Student: What is the target, and where is the site?

Tutor: It is late expression factor 11 from Betabaculovirus, possibly just one domain. The site spans its N-terminal strand, a nearby loop and its C-terminal helix.

Student: The target sequence is: MILYSKHTFNNNRRVSVILSRMGIYFKLVEVLRILFDMCQHGYINETYITVFNEFPNTKYVTMEGLFTLTHMSPRRRVAVELEEWAKQLVLSVERSIHVAEFWL

The starting minibinder is: MFSEEEKKKIRALFADAFEDMGVDAIEITKSSAAKPVPLANGETINATGVLARFFDKNTGEEGRALEVIPLDENGNYDFDKAQVGFRPRLPQ

Predicted structure:
């Protein structure tokens, strides 16, 4: 089972997040827009990319993939902030996974 | 009962979730009163749920979604922490 949510980063950006039993995932294009200018983005290993059956046209990245991208980003302040935001988000999401599974 | 502004926020998150799914026709079927629910860390919070049906117009398959909206310390809906869950579909 998966849970979809949208969380605010830095007042201006909303990031789509999927929770599964295998972990937390972030919508790739939204992360890329935060970390890179225009079409400047680095290579990311396919092992960090997941496409969920419920969202067949949308790439999501693992937490490890997110950190790979933040490490590559030239936007150093934003990259550090996004890493911290994601770490805090994991703590918040662990608190709510049980609720949604209880109802489904 | 939800205000019109709150209904707009509820529909917006469903719409966000369904935009990437390629589904058609979303029908909210019912909502629950706020009730205490457990978190994974053993704490208890109050939350409400909103059920919806959706249809994939290409396959004709029906699905169900649940939007969970936690309440804050003051009893107000915390829409920034709302989540949408889906029932798994069986493979053919």
């Amino acid at each position: 089972m998966i849970l979809y949510s949208k969380h605010t980063f830095n007042n201006n950006r909303r990031v789509s997040v999927i929770l599964s039993r295998m972990g937390i995932y972030f919508k790739l294009v939204e992360v890329l827009r935060i970390l890179f200018d225009m079409c400047q983005h680095g290579y990311i290993n396919e092992t960090y990319i997941t496409v969920f059956n419920e969202f067949p046209n949308t790439k999501y990245v693992t937490m490890e993939g997110l950190f790979t991208l933040t490490h590559m980003s030239p936007r150093r302040r934003v990259a550090v902030e996004l890493e911290e935001w994601a770490k805090q988000l994991v703590l918040s999401v662990e608190r709510s996974i049980h609720v949604a599974e209880f109802w489904l | 009962m939800f205000s019109e502004e709150e209904k707009k926020k509820i529909r917006a998150l469903f719409a966000d979730a369904f935009e990437d799914m390629g589904v058609d026709a979303i029908e909210i079927t019912k909502s629950s009163a706020a009730k205490p629910v457990p978190l994974a860390n053993g704490e208890t919070i109050n939350a409400t749920g909103v059920l919806a049906r959706f249809f994939d117009k290409n396959t004709g398959e029906e699905g169900r979604a649940l939007e969970v909206i936690p309440l804050d310390e003051n009893g107000n809906y915390d829409f920034d922490k709302a989540q949408v869950g889906f029932r798994p579909r069986l493979p053919q």

Tutor: All structures and outcomes here are computed, with no experiment behind them. Each candidate is compared with the reference, the best design so far.

Student: Does Ala17Gly/Leu39Trp make a better or worse binder?

Tutor: Neither; it is predicted to stay comparable. In the first helix, Gly17 trades packing on target Tyr4 for a backbone hydrogen bond. On the second strand, Trp39 meets target Ser96 instead of Arg95. The pose shifts, and gains may offset losses.

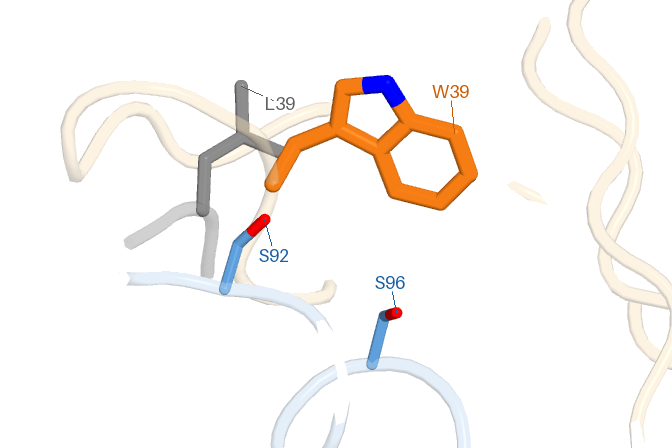
Leu39Trp near target Ser92 and Ser96, with the old binder overlaid on the new pose (old side chain gray, new orange, target residues blue). Dashes in these pictures mark polar contacts in a single prediction; the discussion ignores those that don't recur across predictions.

Student: Does Asn41Asp/Val68Trp tighten or loosen the modelled complex?

Tutor: It loosens it greatly, leaving no reliable pose. Binder Asn41 only grazes target Arg95, whereas Val68 sits against target Ala100 and Trp103. Tryptophan may be too bulky there.

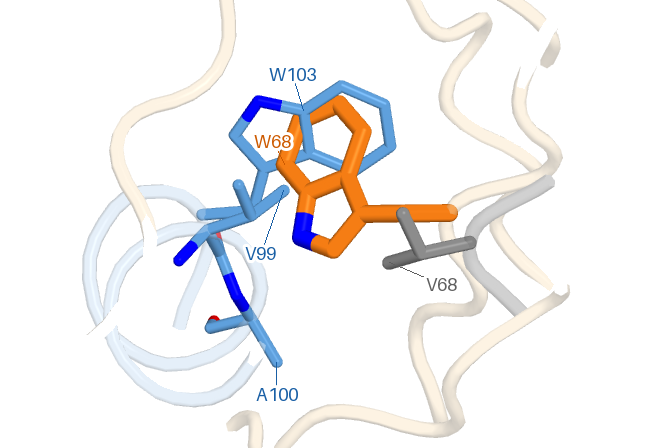
Val68Trp overlaid on the earlier pose, with target Val99, Ala100 and Trp103.

Student: Does Ala17Glu/Met21Gln/Phe86Ile bind more tightly than the reference?

Tutor: No; predicted binding is far weaker, with no dependable placement. Binder Ala17 rests on target Tyr4, and Met21 and Phe86 on target Phe55. Polar side chains plausibly suit these aromatic surfaces poorly.

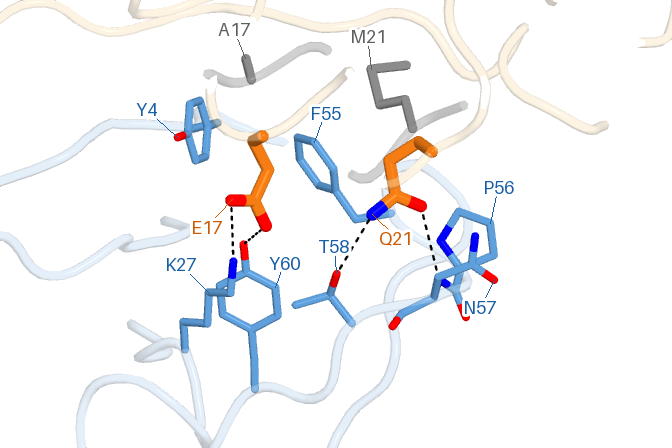
Ala17Glu and Met21Gln near target Tyr4 and Phe55.

Student: How does Leu39His/Gln83Met compare?

Tutor: It probably outperforms the reference, and replaces it. His39 still lies on target Arg95. On the fifth strand, Gln83 hydrogen-bonds to target Ser96, while Met83 packs against target Leu3, Leu19 and Ser96. Reaching those leucines may help, though neither edit is tested alone.

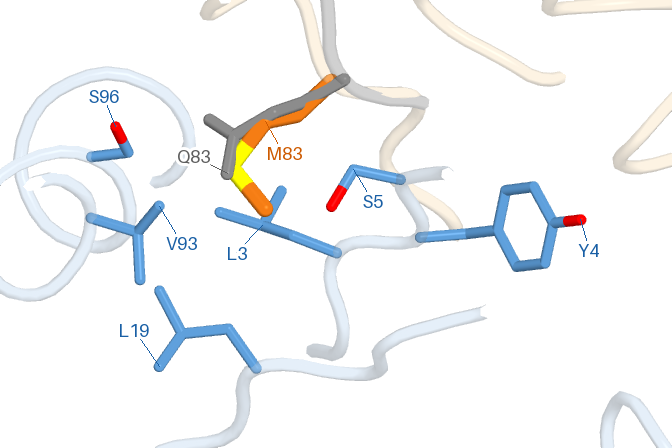
Gln83Met among target Leu3, Leu19 and Ser96.

Student: How does Asp20Glu/Pro88Arg affect the favourability of binding?

Tutor: It drops sharply in the prediction, and the pose becomes uncertain. Binder Asp20 forms a salt bridge with target Lys27 and hydrogen bonds with Tyr4 and Ser16, which a longer acid might disrupt. Binder Pro88 has no steady contact, but may stiffen its loop.

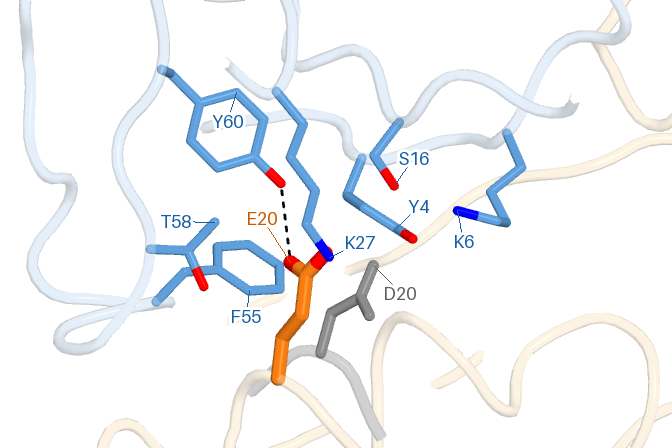
Asp20Glu near target Tyr4, Ser16 and Lys27.

Student: What's the likely effect of Leu13Tyr/Asp16Tyr?

Tutor: Likely a large loss in binding, with no trustworthy pose. Both original helix residues lean on target Tyr4, and binder Asp16 pairs with target Arg14. The tyrosines remove that charge pairing and may crowd the target's strand.

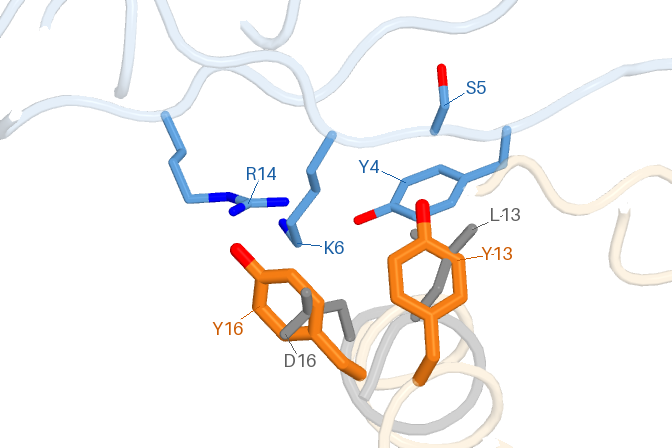
Leu13Tyr and Asp16Tyr near target Tyr4, Lys6 and Arg14.

Student: Is the binder better or worse with His39Leu/Phe55Arg/Phe86Val?

Tutor: Better, by prediction, so this becomes the reference. Restored Leu39 stays on target Arg95, and binder position 55 has no steady contact either way. Val86 keeps the packing on target Phe55 and adds a backbone hydrogen bond with target Ile2. Valine favors strands, so it may extend the pairing between the chains. Binder Glu19 and Asp20 also gain hydrogen bonds with target Asn57.

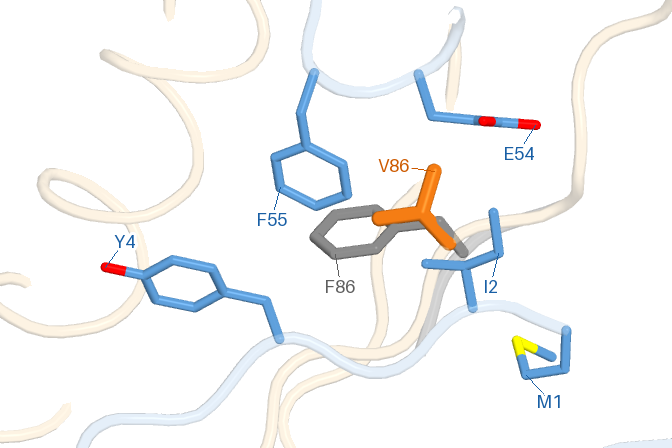
Phe86Val beside target Ile2 and Phe55.

Student: Does Val86Phe/Pro88Asn tighten or loosen the complex?

Tutor: It loosens the modelled complex severely, and no convincing pose remains. The candidate gives up the valine paired with target Ile2 and the proline now resting on target Met1. Earlier references accommodate Phe86, so phenylalanine alone is an incomplete explanation.

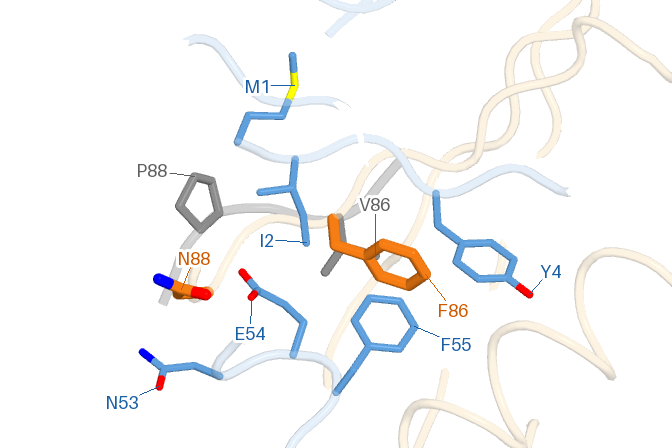
Val86Phe and Pro88Asn near target Met1, Ile2 and Phe55.

Student: Does Ile45Gly/Glu67Ile bind more tightly?

Tutor: No; computed binding is much weaker. Binder Ile45 merely brushes target Val99, and neither Gly45, Glu67 nor Ile67 has a steady contact. The distant Leu13 and Asp16 lose target Tyr4. Local contacts don't explain this; glycine may unsettle the binder's sheet.

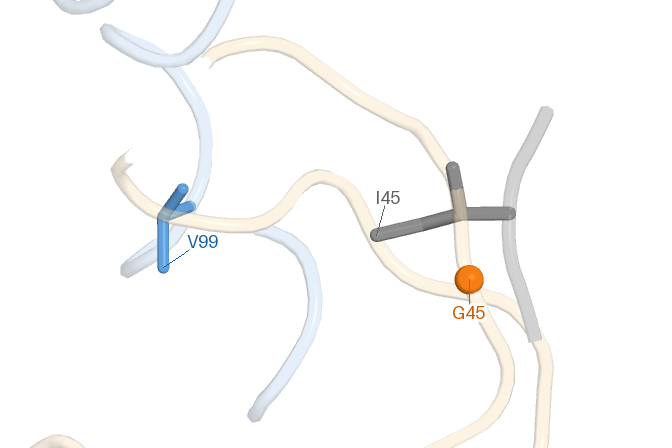
Ile45Gly near target Val99.

Student: How does Met21Leu/Met83Ile/Pro88Gln fare?

Tutor: It probably falls far below the reference. Leu21 keeps target Phe55 and adds Glu54, and Ile83 keeps target Ser96 and adds Leu3 and Ser5. However, Gln88 leaves target Met1, and neighbouring binder Arg89 loses its hydrogen bond to target Glu54. Extra packing need not mean a better fit.

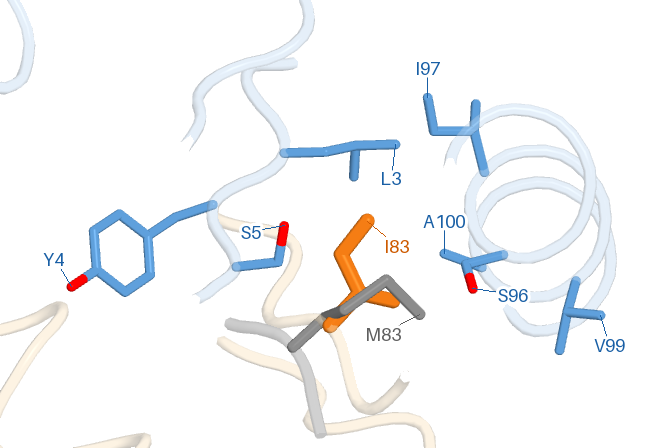
Met83Ile near target Leu3, Ser5 and Ser96.

Student: What happens to binding favourability with Glu19Asn/Leu39Pro?

Tutor: It is predicted to be essentially unaffected, so the reference stays. Asn19 loses the hydrogen bond to target Asn57, and Pro39 leaves target Arg95, just skimming His98. Binder Ile45 picks up that arginine, perhaps compensating.

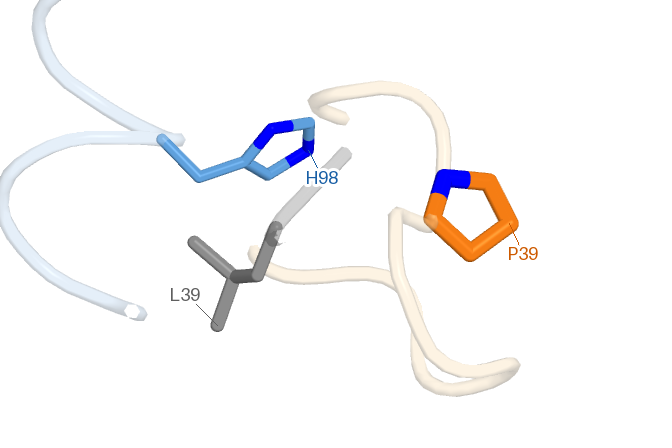
Leu39Pro near target His98, with the old binder overlaid on the new pose.

Student: What should I expect from Leu13Val/Val37Ala/Leu39Ile?

Tutor: Likely no real change. Val13 loses target Tyr4 and Lys6, Ala37 keeps target Val99 but loses Phe102, and Ile39 stays on target Arg95. The lost contacts appear dispensable here.

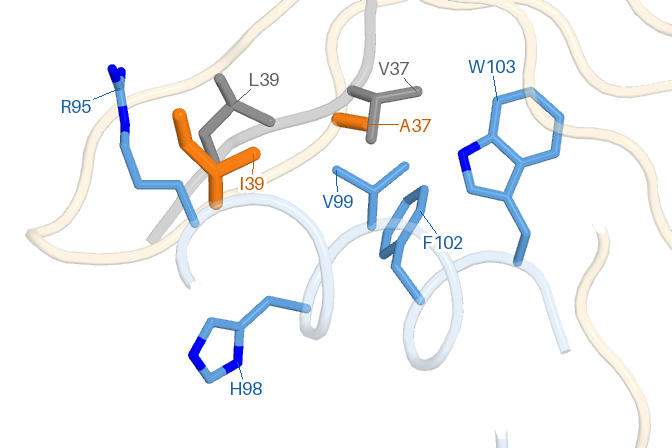
Val37Ala and Leu39Ile near target Arg95, Val99 and Phe102.

Student: Does Ala82Glu/Gly85Ala give a better or worse binder?

Tutor: A far worse one in the model, without a credible pose. Binder Ala82 lightly touches target Ser5, and Gly85 skims target Met1, Ile2 and Leu3. Both edits add bulk around the strand pairing, and glutamate adds charge; this candidate cannot separate their effects.

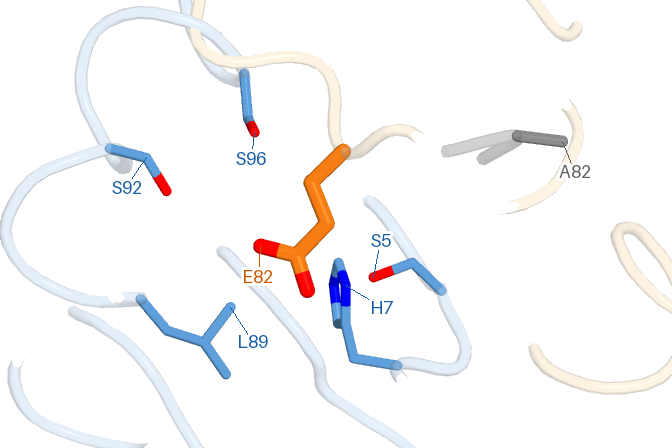
Ala82Glu overlaid on the earlier pose, near target Ser5 and His7.

Student: Does Gly22Asp/Gly85Ala tighten or loosen the complex?

Tutor: It tightens the modelled complex and becomes the reference. In the loop after the helix, Asp22 turns a glancing contact with target Asn57 into a hydrogen bond, while Ala85's methyl packs on target Met1. Binder Ser32, Lys35 and Ala47 also gain contacts with target Trp103. Since Ala85 is accepted here, Ala82Glu probably drives the previous loss.

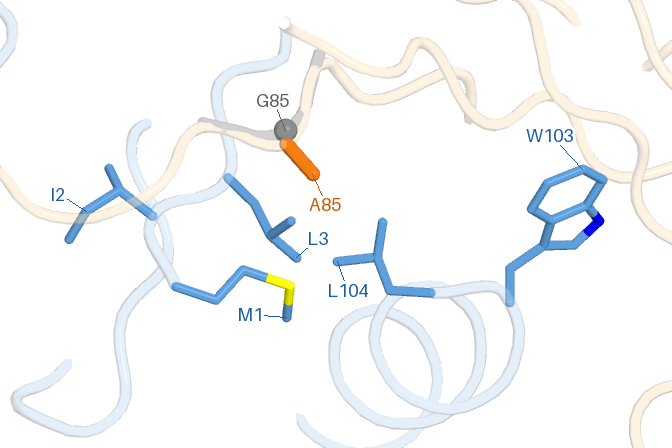
Gly85Ala near target Met1, Ile2 and Leu3.

Student: Is binding tighter with Met21Asn/Pro36Trp?

Tutor: No; it is expected to be far weaker. Asn21 still touches target Phe55 and adds hydrogen bonds to Asn57 and Thr58, but binder Leu13 and Asp16 lose target Tyr4, suggesting a displaced helix. Trp36, like the proline, hardly reaches target Phe102.

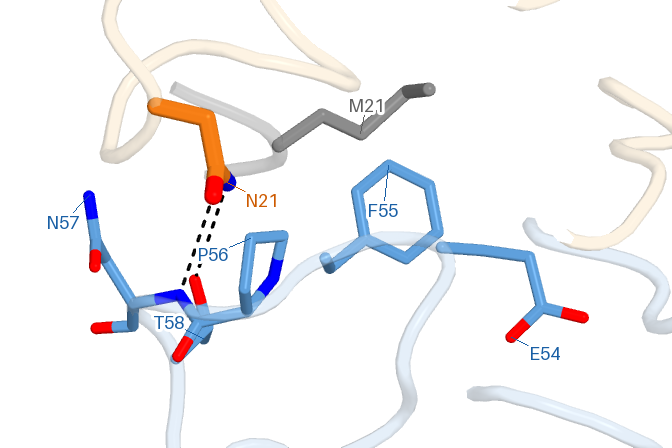
Met21Asn near target Phe55, Asn57 and Thr58.

Student: How does Asp22Val/Ile45Val/Arg87Gln compare?

Tutor: It probably matches the reference, which stays. Val22 exchanges the hydrogen bond for packing on target Pro56 and Asn57. Val45 keeps target Val99, and position 87 remains marginal to target Glu54. Asp22's hydrogen bond therefore seems replaceable.

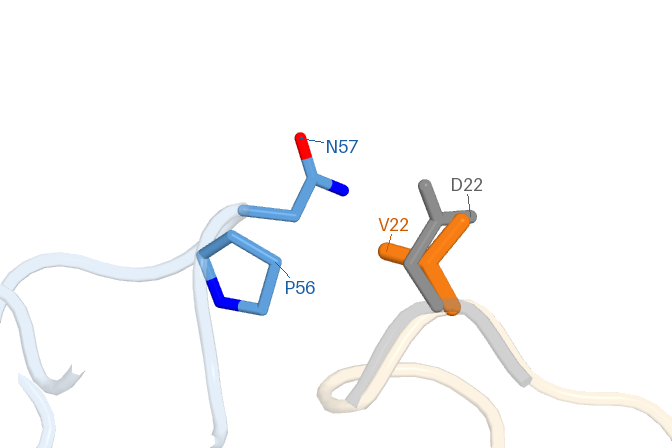
Asp22Val beside target Pro56 and Asn57.

Student: How does Met21Ile/Asp22Thr/Arg87Lys affect binding favourability?

Tutor: It goes down steeply in the prediction. Ile21 loses target Phe55, Thr22 loses target Asn57, and Lys87 remains peripheral. Binder Asp20 also loses its salt bridge to target Lys27. Isoleucine may lack methionine's flexible reach.

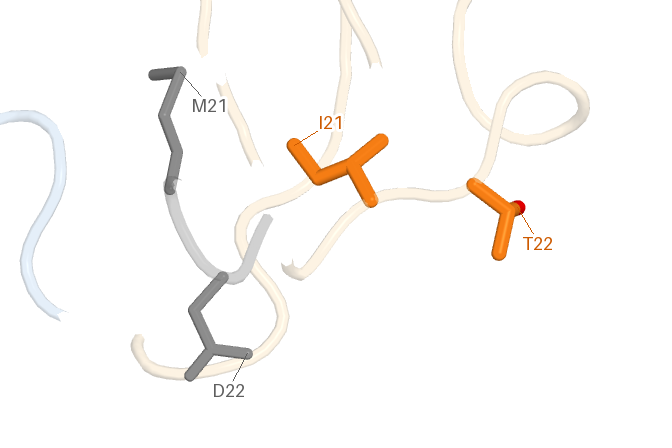
Met21Ile and Asp22Thr, with the old binder overlaid on the new pose and no target residue close enough to draw.

Student: Which design is best overall?

Tutor: The one carrying Gly22Asp/Phe55Arg/Gln83Met/Gly85Ala/Phe86Val. It is predicted to be far better than the start, with a confidently modelled interface: MFSEEEKKKIRALFADAFEDMDVDAIEITKSSAAKPVPLANGETINATGVLARFRDKNTGEEGRALEVIPLDENGNYDFDKAMVAVRPRLPQ

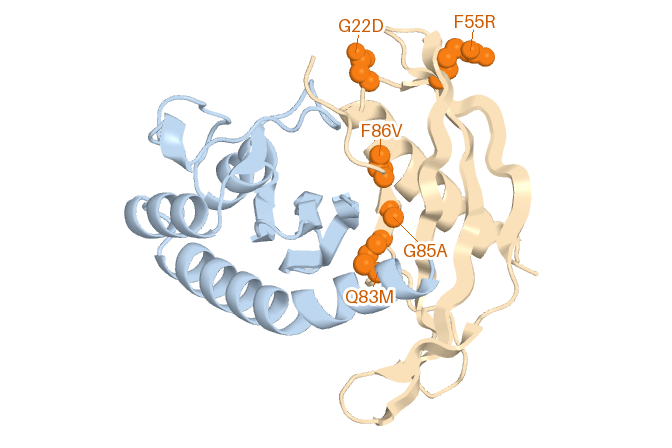
The final complex, target pale blue and binder pale orange, with side chains changed from the start as orange spheres.

Student: What does this target want from a binder?

Tutor: The predictions favor a strand that pairs with the target's N-terminal strand, through binder Val84 to target Tyr4 and binder Val86 to target Ile2. Around it, they favor Met83 against target Ser96, and small Ala85 and rigid Pro88 against target Met1.

On the binder's helix, they favor compact Ala17 on target Tyr4, acidic Asp20 at target Lys27 and hydrophobic Met21 on target Phe55. Binder Leu66 and Val68 supply nonpolar cover for target Trp103. Binder position 22 accepts aspartate or valine, and position 39 is broadly tolerant.

They argue against replacing binder Met21 or Pro88, since every such candidate does far worse. They also disfavor large aromatics at binder positions 13, 16 and 68, glycine at 45 and glutamate at 82. Edits always come in combinations, so each single-residue preference remains an inference.